How do you grip a protein surface that offers few charges to pair with? Our target, a DNA-binding protein from Burkholderiaceae, poses that problem: the site is rich in alanine and other nonpolar residues, spread over helices, strands and loops.

Here is the target: MNKQELIDAVASATGSSKAIAGEAIDAVIGAITEAVVKGDTVQLIGFGSFSQGERAARTGRNPSTGEEISIAAAKTVKFTAGKGFKDAVNGGAR

And here is our starting minibinder, 80 residues long: SQLRMMYKRLFYTALIIYAEKLAKKTGDKELLAAARDFGGLYNKNADGASNDEVAKFIKTPEFQKKYNKLMTALERVLAQ

This is the structural model for those sequences.
């Protein structure tokens, strides 16, 4: 499913125009991105949450030279699914 | 279905975010008031609620009235 197919599905499910559905999708993506970049958590009740994670510094090897190198710590992006989403993936609560 | 209600809940949250952002960008006070009015009603009733509870709530005349008022304001601002 690409972005346009997602927009079409949301418009159909909500009775919204495709234009408004597209703008709403862009706005929520932008809001989530901006918040997580700042280190904030975005919690969407019934869906899940978006937050920063962290990968620790470690050692590795340069694949070109074989030399041992230090690999710096990095920030990651984490999504944690809520119960409703997990249940839906497993066939839903009937 | 549960999946369809999850789409709707995500969309209502997204719509509130978009409408408030657009209202602040344009200075449109009617849109801002409609977005806050709809957002207040939606968040009060959806926070902590099950999908079945939200499905019942979004069928109420009060929800439909505020949703339609917000959509009308959005369409008006976007047509400018």
């Amino acid at each position: 499913m690409n972005k346009q197919e997602l927009i079409d599905a949301v418009a159909s499910a909500t009775g919204s125009s495709k234009a408004i559905a597209g703008e709403a999708i862009d706005a929520v993506i932008g809001a989530i991105t901006e918040a997580v970049v700042k280190g904030d958590t975005v919690q969407l009740i019934g869906f899940g949450s978006f937050s920063q994670g962290e990968r620790a510094a470690r050692t590795g090897r340069n694949p070109s030279t074989g030399e041992e190198i230090s690999i710096a710590a990095a920030k990651t992006v984490k999504f944690t699914a809520g119960k409703g989403f997990k249940d839906a993936v497993n066939g839903g609560a009937r | 279905s549960q999946l369809r209600m999850m789409y709707k809940r995500l969309f209502y949250t997204a719509l509130i975010i978009y409408a408030e952002k657009l209202a602040k960008k344009t200075g449109d006070k009617e849109l801002l008031a409609a977005a806050r009015d709809f957002g207040g009603l939606y968040n009060k009733n959806a926070d902590g609620a099950s999908n079945d509870e939200v499905a019942k709530f979004i069928k109420t005349p009060e929800f439909q009235k505020k949703y339609n008022k917000l959509m009308t304001a959005l369409e008006r601002v976007l047509a400018q």

Every structure and every change in binding we discuss is computed, with a model judging predicted interfaces, and none is measured. Each variant is made from the best design so far, the parent, and compared with it.

## Variant 1: L3W/K8M

We begin in the binder's first helix, where Leu3 rests on target Ala88 and Lys8 grazes target Ala13 and Thr14. L3W/K8M is predicted to bind about as tightly as the parent, which we keep. Met8 settles onto both residues, while Trp3 only brushes target Ala88 and Val89. A gain and a loss may cancel.

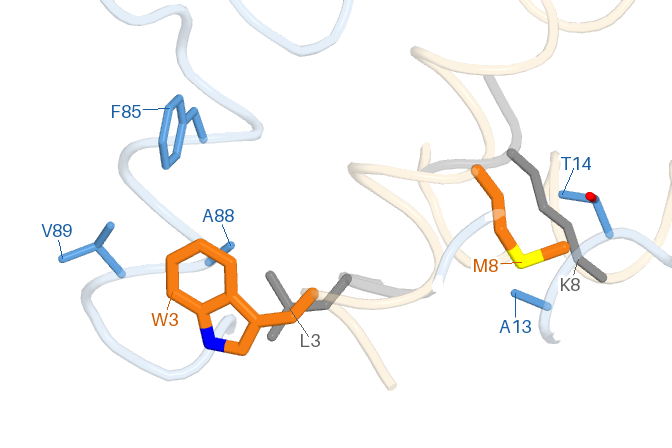
L3W and K8M, old side chains gray and new ones orange, with target Ala13, Thr14, Ala88 and Val89 in blue. Each close-up shows one of several predicted models, with close polar atoms joined by dashes; only those that persist from model to model count as bonds in the text.

## Variant 2: K8R/A14P

Now we replace the lightly engaged Lys8 along with Ala14, which sits against target Ala24 and Val28. In K8R/A14P, the modelled association is weaker than in the parent. No reliable bound arrangement emerges, so we can only infer why: proline lacks an amide hydrogen and may distort the binder's first helix.

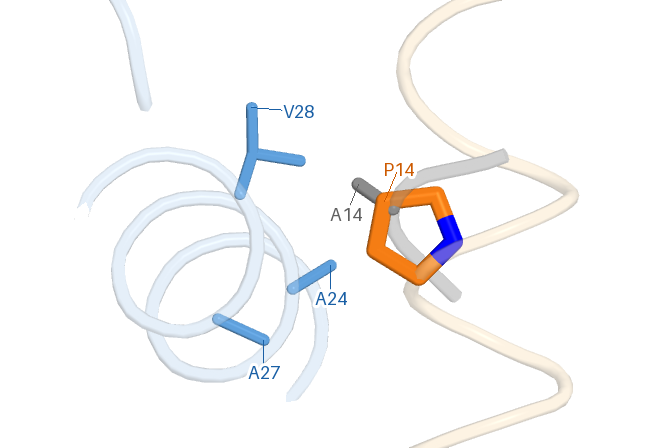
A14P beside target Ala24, Ala27 and Val28.

## Variant 3: Y67H/L78M

Over in the binder's fourth helix, Tyr67 hydrogen-bonds to the backbone of target Thr14, and Leu78 just reaches target Ile20. In the calculation, Y67H/L78M performs on par with the parent, so neither replacement stays. His67 makes no lasting contact, but Met78 lies against target Ala19 and Ile20, perhaps compensating for the lost bond.

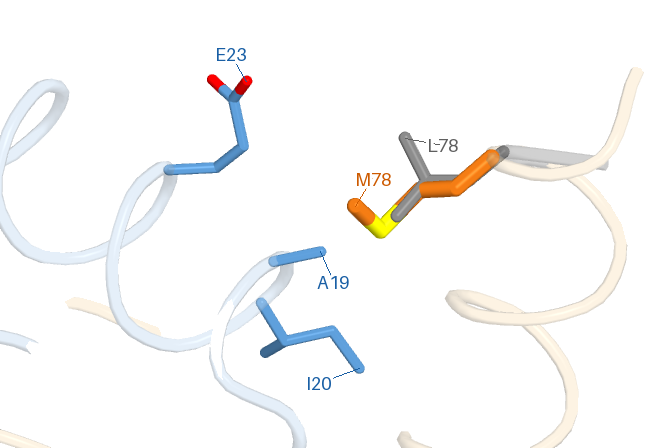
L78M with target Ala19, Ile20 and Glu23.

## Variant 4: R4M/Y18K

Back in the first helix, Arg4 touches target Ala13, and Tyr18 covers target Glu23, Ala24 and Ala27. If R4M/Y18K is tested, we expect it to come out behind the parent. Its placement on the target is uncertain. You might imagine lysine pairing with that glutamate, but it probably covers the alanines less well than a ring.

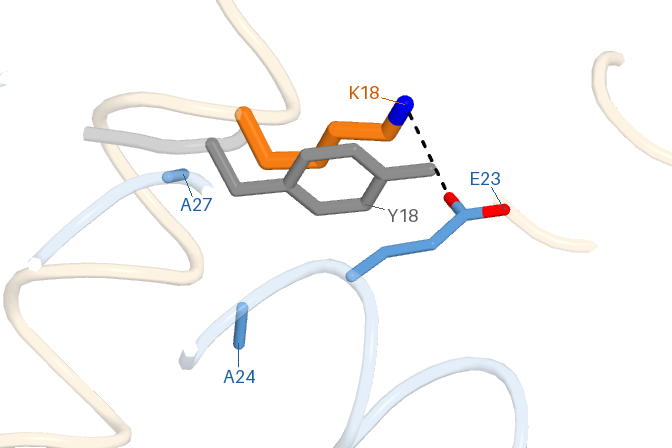
Y18K with target Glu23, Ala24 and Ala27.

## Variant 5: R4L/L15Q

Again we replace Arg4, the neighbour of target Ala13, this time together with Leu15, which skims target Ile20 and Ala24. R4L/L15Q is predicted to bind far less tightly than the parent. We have no dependable contacts to inspect. Glutamine may be too polar for that patch, though losing the arginine could also matter.

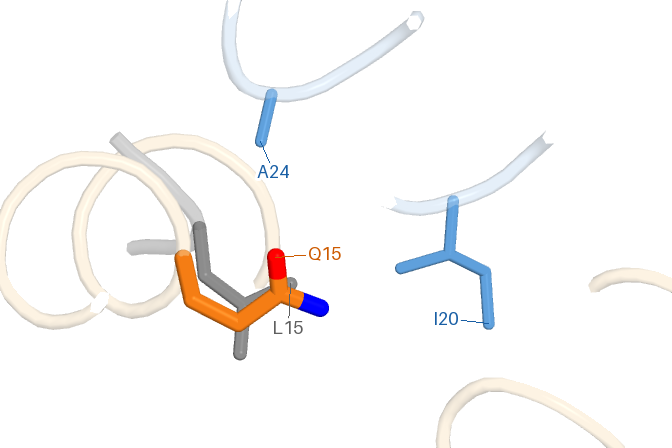
L15Q near target Ile20 and Ala24.

## Variant 6: Q2N/T13I

Binder Gln2 has no consistent partner, and Thr13 only grazes Leu44 on a target strand. In Q2N/T13I, the computed association is far stronger than in the parent, and we carry both replacements forward.

Asn2 now meets target Ala88, and Ile13 nestles against target Leu44 and Phe47. Trading a hydroxyl for more hydrocarbon plausibly suits that oily pair, although we cannot divide the credit between the replacements.

Notice that the wider interface shifts too. Binder Arg4 gains a hydrogen bond to the backbone of target Ala13, while binder Met6 and Tyr7 reach target Gly84 and Leu6, respectively. In exchange, binder Phe11 leaves target Ala24, Met71 leaves target Ser16, and Tyr67 loses its hydrogen bond.

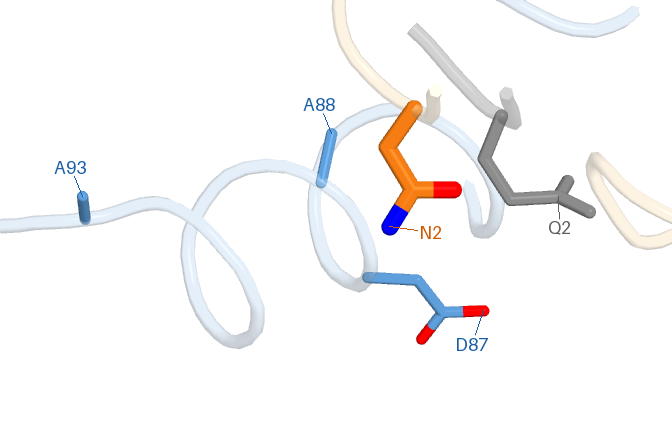
Q2N with target Asp87, Ala88 and Ala93.

## Variant 7: F11L/N43G

In our new parent, Phe11 sits among target Val10, Thr14, Ser16, Ile20 and Ala21, while Asn43, in the second helix, touches target Ile45. F11L/N43G performs far worse than the parent in the model. Leu11 misses Ser16 and Ile20, Gly43 loses hold of the target, and binder Arg4 gives up its hydrogen bond. Both smaller residues probably leave surface uncovered, and glycine may also loosen its helix.

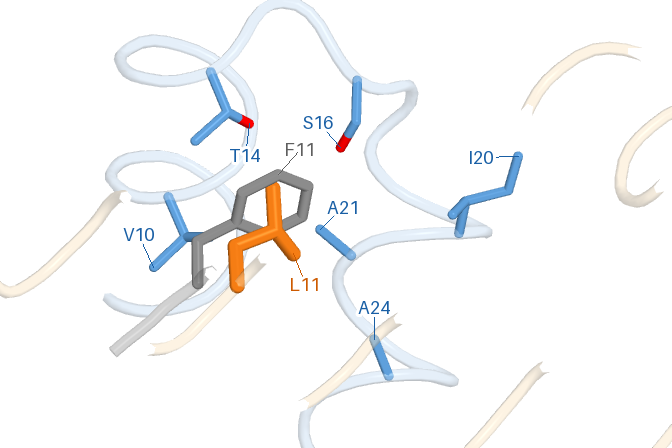
F11L among target Val10, Thr14, Ser16, Ile20 and Ala21.

## Variant 8: L10A/F11M

Next we change that same well-surrounded Phe11 and its neighbour Leu10, which leans on target Phe47. Put to the test, L10A/F11M is expected to fall far behind the parent. The model cannot place it with confidence. Alanine is probably too short to reach Phe47, and flexible methionine may be a poor substitute for a flat ring.

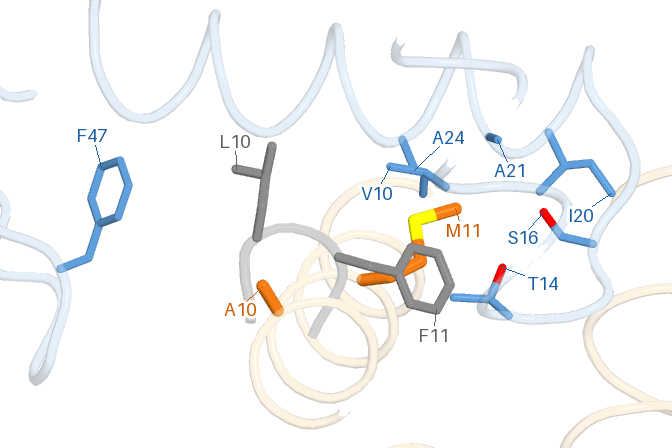
L10A and F11M with target residues including Val10, Thr14, Ile20 and Phe47.

## Variant 9: R4Q/L10E

Here the binder residues are Arg4, bonded to the backbone of target Ala13, and Leu10, against target Phe47. R4Q/L10E is predicted to bind much less tightly than the parent. Its bound geometry is unresolved, but burying a carboxylate beside a hydrophobic ring would be costly, and glutamine may not preserve arginine's bond.

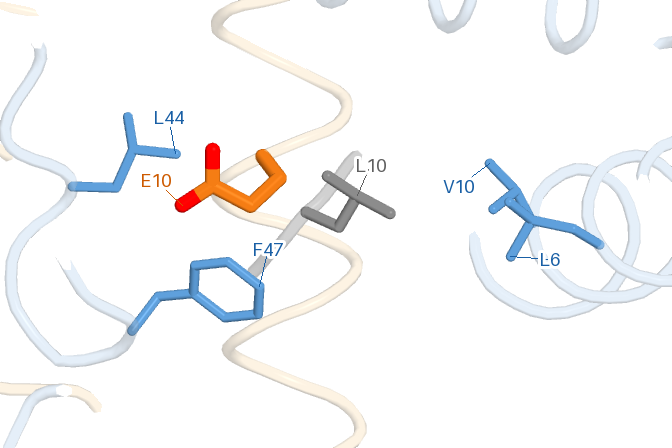
L10E with target Leu6, Val10, Leu44 and Phe47.

## Variant 10: N2K/L10R

What about positive charge? We replace Asn2, on target Ala88, and Leu10, on target Phe47. In N2K/L10R, the modelled hold on the target is far weaker than in the parent. Again there is no trustworthy structure. The nonpolar surroundings of binder position 10 seem to disfavor either charge, though the lysine may contribute.

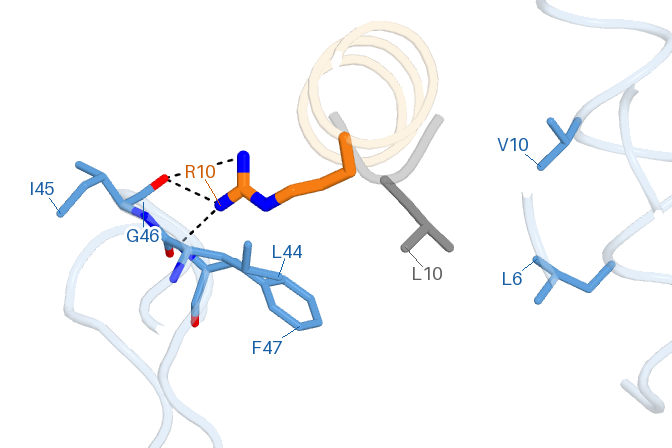
L10R with target Leu6, Val10 and Leu44 through Phe47.

## Variant 11: R9E/A14V

Binder Arg9 lies against Gly46 in a target loop and hydrogen-bonds to its backbone, while binder Ala14 faces target Ala24 and Val28. By prediction, R9E/A14V fares far worse than the parent. The contacts are too uncertain to explain this. Chemically, glutamate cannot donate arginine's hydrogen bond, and branched valine may crowd a close approach between helices.

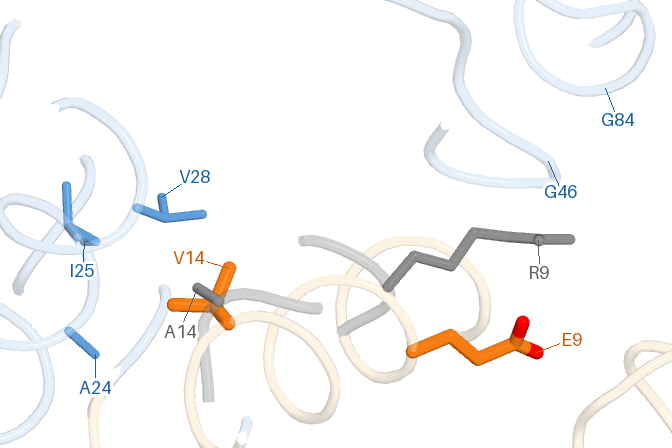
R9E and A14V with target Ala24, Ile25, Val28, Gly46 and Gly84.

## Variant 12: R9Y/L10M

Stay with that target loop, where Gly46 meets binder Arg9 and Phe47 meets binder Leu10. If R9Y/L10M is tested, it is expected to trail the parent by a wide margin. Met10 keeps Phe47 and adds target Leu44, but Tyr9 finds no stable partner, and binder Tyr7 loses target Leu6. The missing arginine bond is a plausible cause, though not an isolated one.

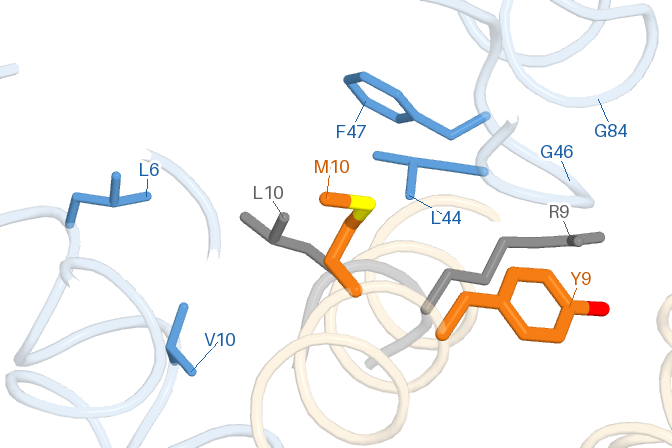
R9Y and L10M with target residues including Leu6, Leu44, Gly46 and Phe47.

## Variant 13: N2H/M71L

Binder Asn2 contacts target Ala88, and Met71, in the fourth helix, contacts target Ile20. N2H/M71L is computed to bind far less tightly than the parent.

His2 disengages, while Leu71 touches target Ser16 as well as Ile20. Several starting contacts return: binder Leu3 with target Ala88, Phe11 with target Ala24, and Tyr67 with the backbone of target Thr14. Meanwhile binder Arg4 loses its hydrogen bond, and Tyr7 leaves target Leu6 and Ala9. The binder appears to slip back toward its original seating.

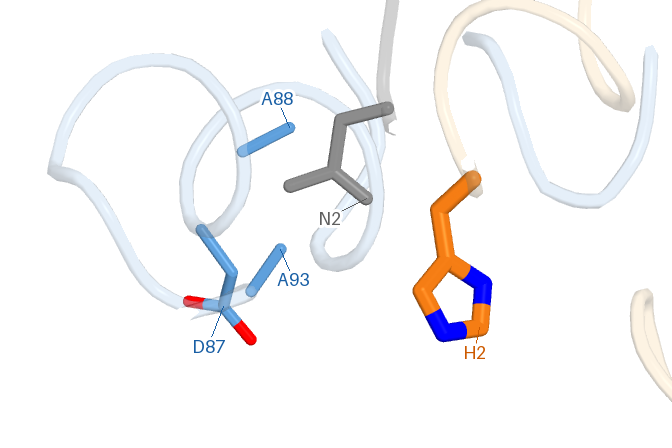
N2H with target Asp87, Ala88 and Ala93.

## Variant 14: R4M/I17F

We return to Arg4, with its bond to target Ala13, and also replace Ile17, which rests on target Ala27 and Val28. In R4M/I17F, the predicted association is far weaker than in the parent. Met4 scarcely reaches Ala13, and Phe17 keeps Ala27 but trades Val28 for target Ala31. Binder Tyr7 loses target Leu6, and binder Asn51 loses its hydrogen bond to the backbone of target Gly84. Methionine cannot reproduce arginine's bond, which may unsettle the wider interface.

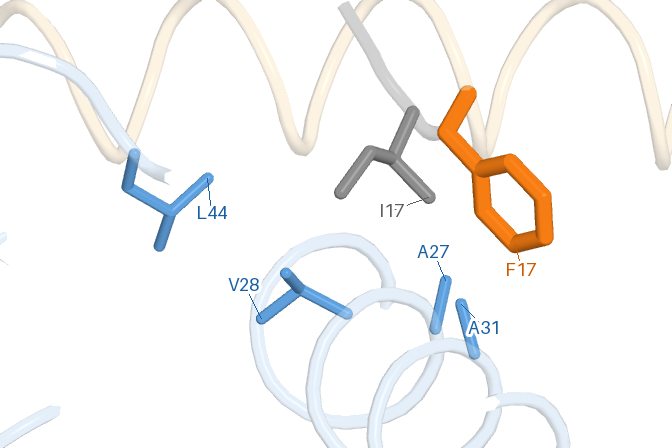
I17F with target Ala27, Val28, Ala31 and Leu44.

## Variant 15: I17F/N43D

Take the same replacement of Ile17, over target Ala27 and Val28, and pair it with a change at Asn43, beside target Ile45. In the model, I17F/N43D performs better than the parent and takes its place.

Phe17 now spans target Ala27, Val28, Ala31 and Leu44, while Asp43 stays on Ile45. The larger ring may help by bridging the target's helix and strand. Because it also appears in the previous variant, any benefit seems to depend on context, perhaps on keeping Arg4 or adding Asp43.

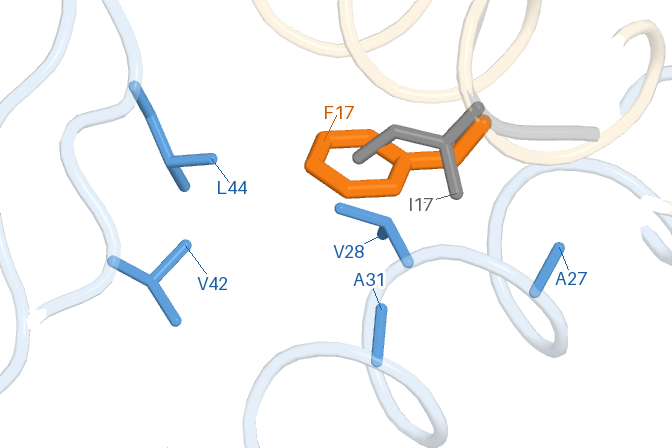
I17F with target Ala27, Val28, Ala31, Val42 and Leu44.

## Variant 16: R9M/F11Q

In this parent, Arg9 still bonds to target Gly46, and Phe11 still covers target Val10, Thr14, Ser16, Ile20 and Ala21. In a test, R9M/F11Q is expected to come out behind the parent.

Met9 touches Gly46 without the hydrogen bond. Gln11 forms one to Ser16 but gives up Ile20. Binder Leu15 and Asn51 gain packing against target Ala24 and Gly84, respectively, while binder Tyr7 loses target Ala13 and binder Ile13 loses target Phe47. The new contacts apparently do not repay the losses.

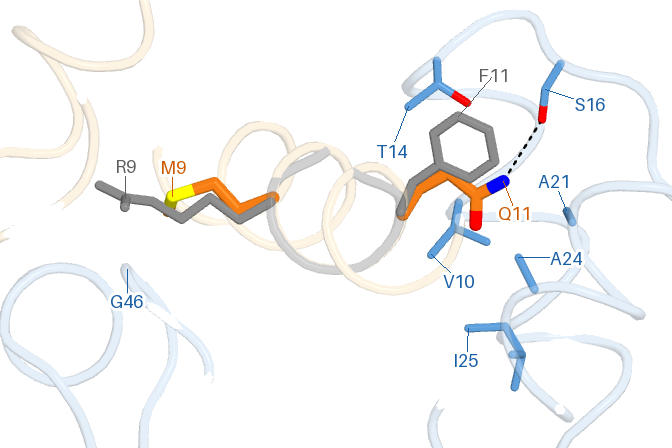
R9M and F11Q with target residues including Val10, Thr14, Ser16, Ala21 and Gly46.

## What the target asks of a binder

The best design overall is Q2N/T13I/I17F/N43D, with a confidently modelled interface and predicted binding far better than the start.

Its sequence is: SNLRMMYKRLFYIALIFYAEKLAKKTGDKELLAAARDFGGLYDKNADGASNDEVAKFIKTPEFQKKYNKLMTALERVLAQ

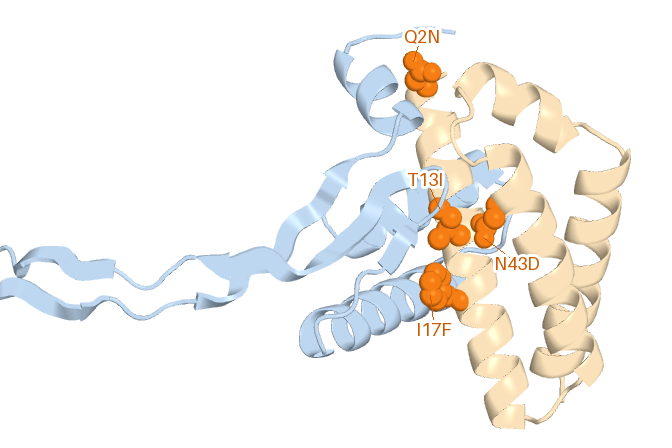
The whole final complex, target pale blue and binder pale orange, with side chains that differ from the start as orange spheres.

So what should you take away? Our replacements come in pairs, so lessons about single positions are inferences. The predictions favor a largely nonpolar face on the binder's first helix: aromatic rings at 11, 17 and 18, isoleucine at 13 against target Leu44 and Phe47, and a small alanine at 14 where the helices meet. Binder Met6 and Tyr7 extend that face. Leucine also looks worth keeping at 10, although it is not among the final model's main contacts.

Around this core, the predictions favor polar residues that reach the target's backbone, with binder Arg9 bonding to Gly46 and binder Asn51 to Gly84. Every variant replacing Arg4 ranks lower too, though its bond is not a firm feature of the final model. At the edges, binder Asn2 meets target Ala88, Asp43 and Asp47 meet target Ile45, and Met71 and Leu74 cover target Ile20.

As for what to avoid in the binder, the predictions argue against charge or a very short side chain at 10, proline or valine at 14, losing the rings at 11 and 18, and giving up the arginines at 4 and 9.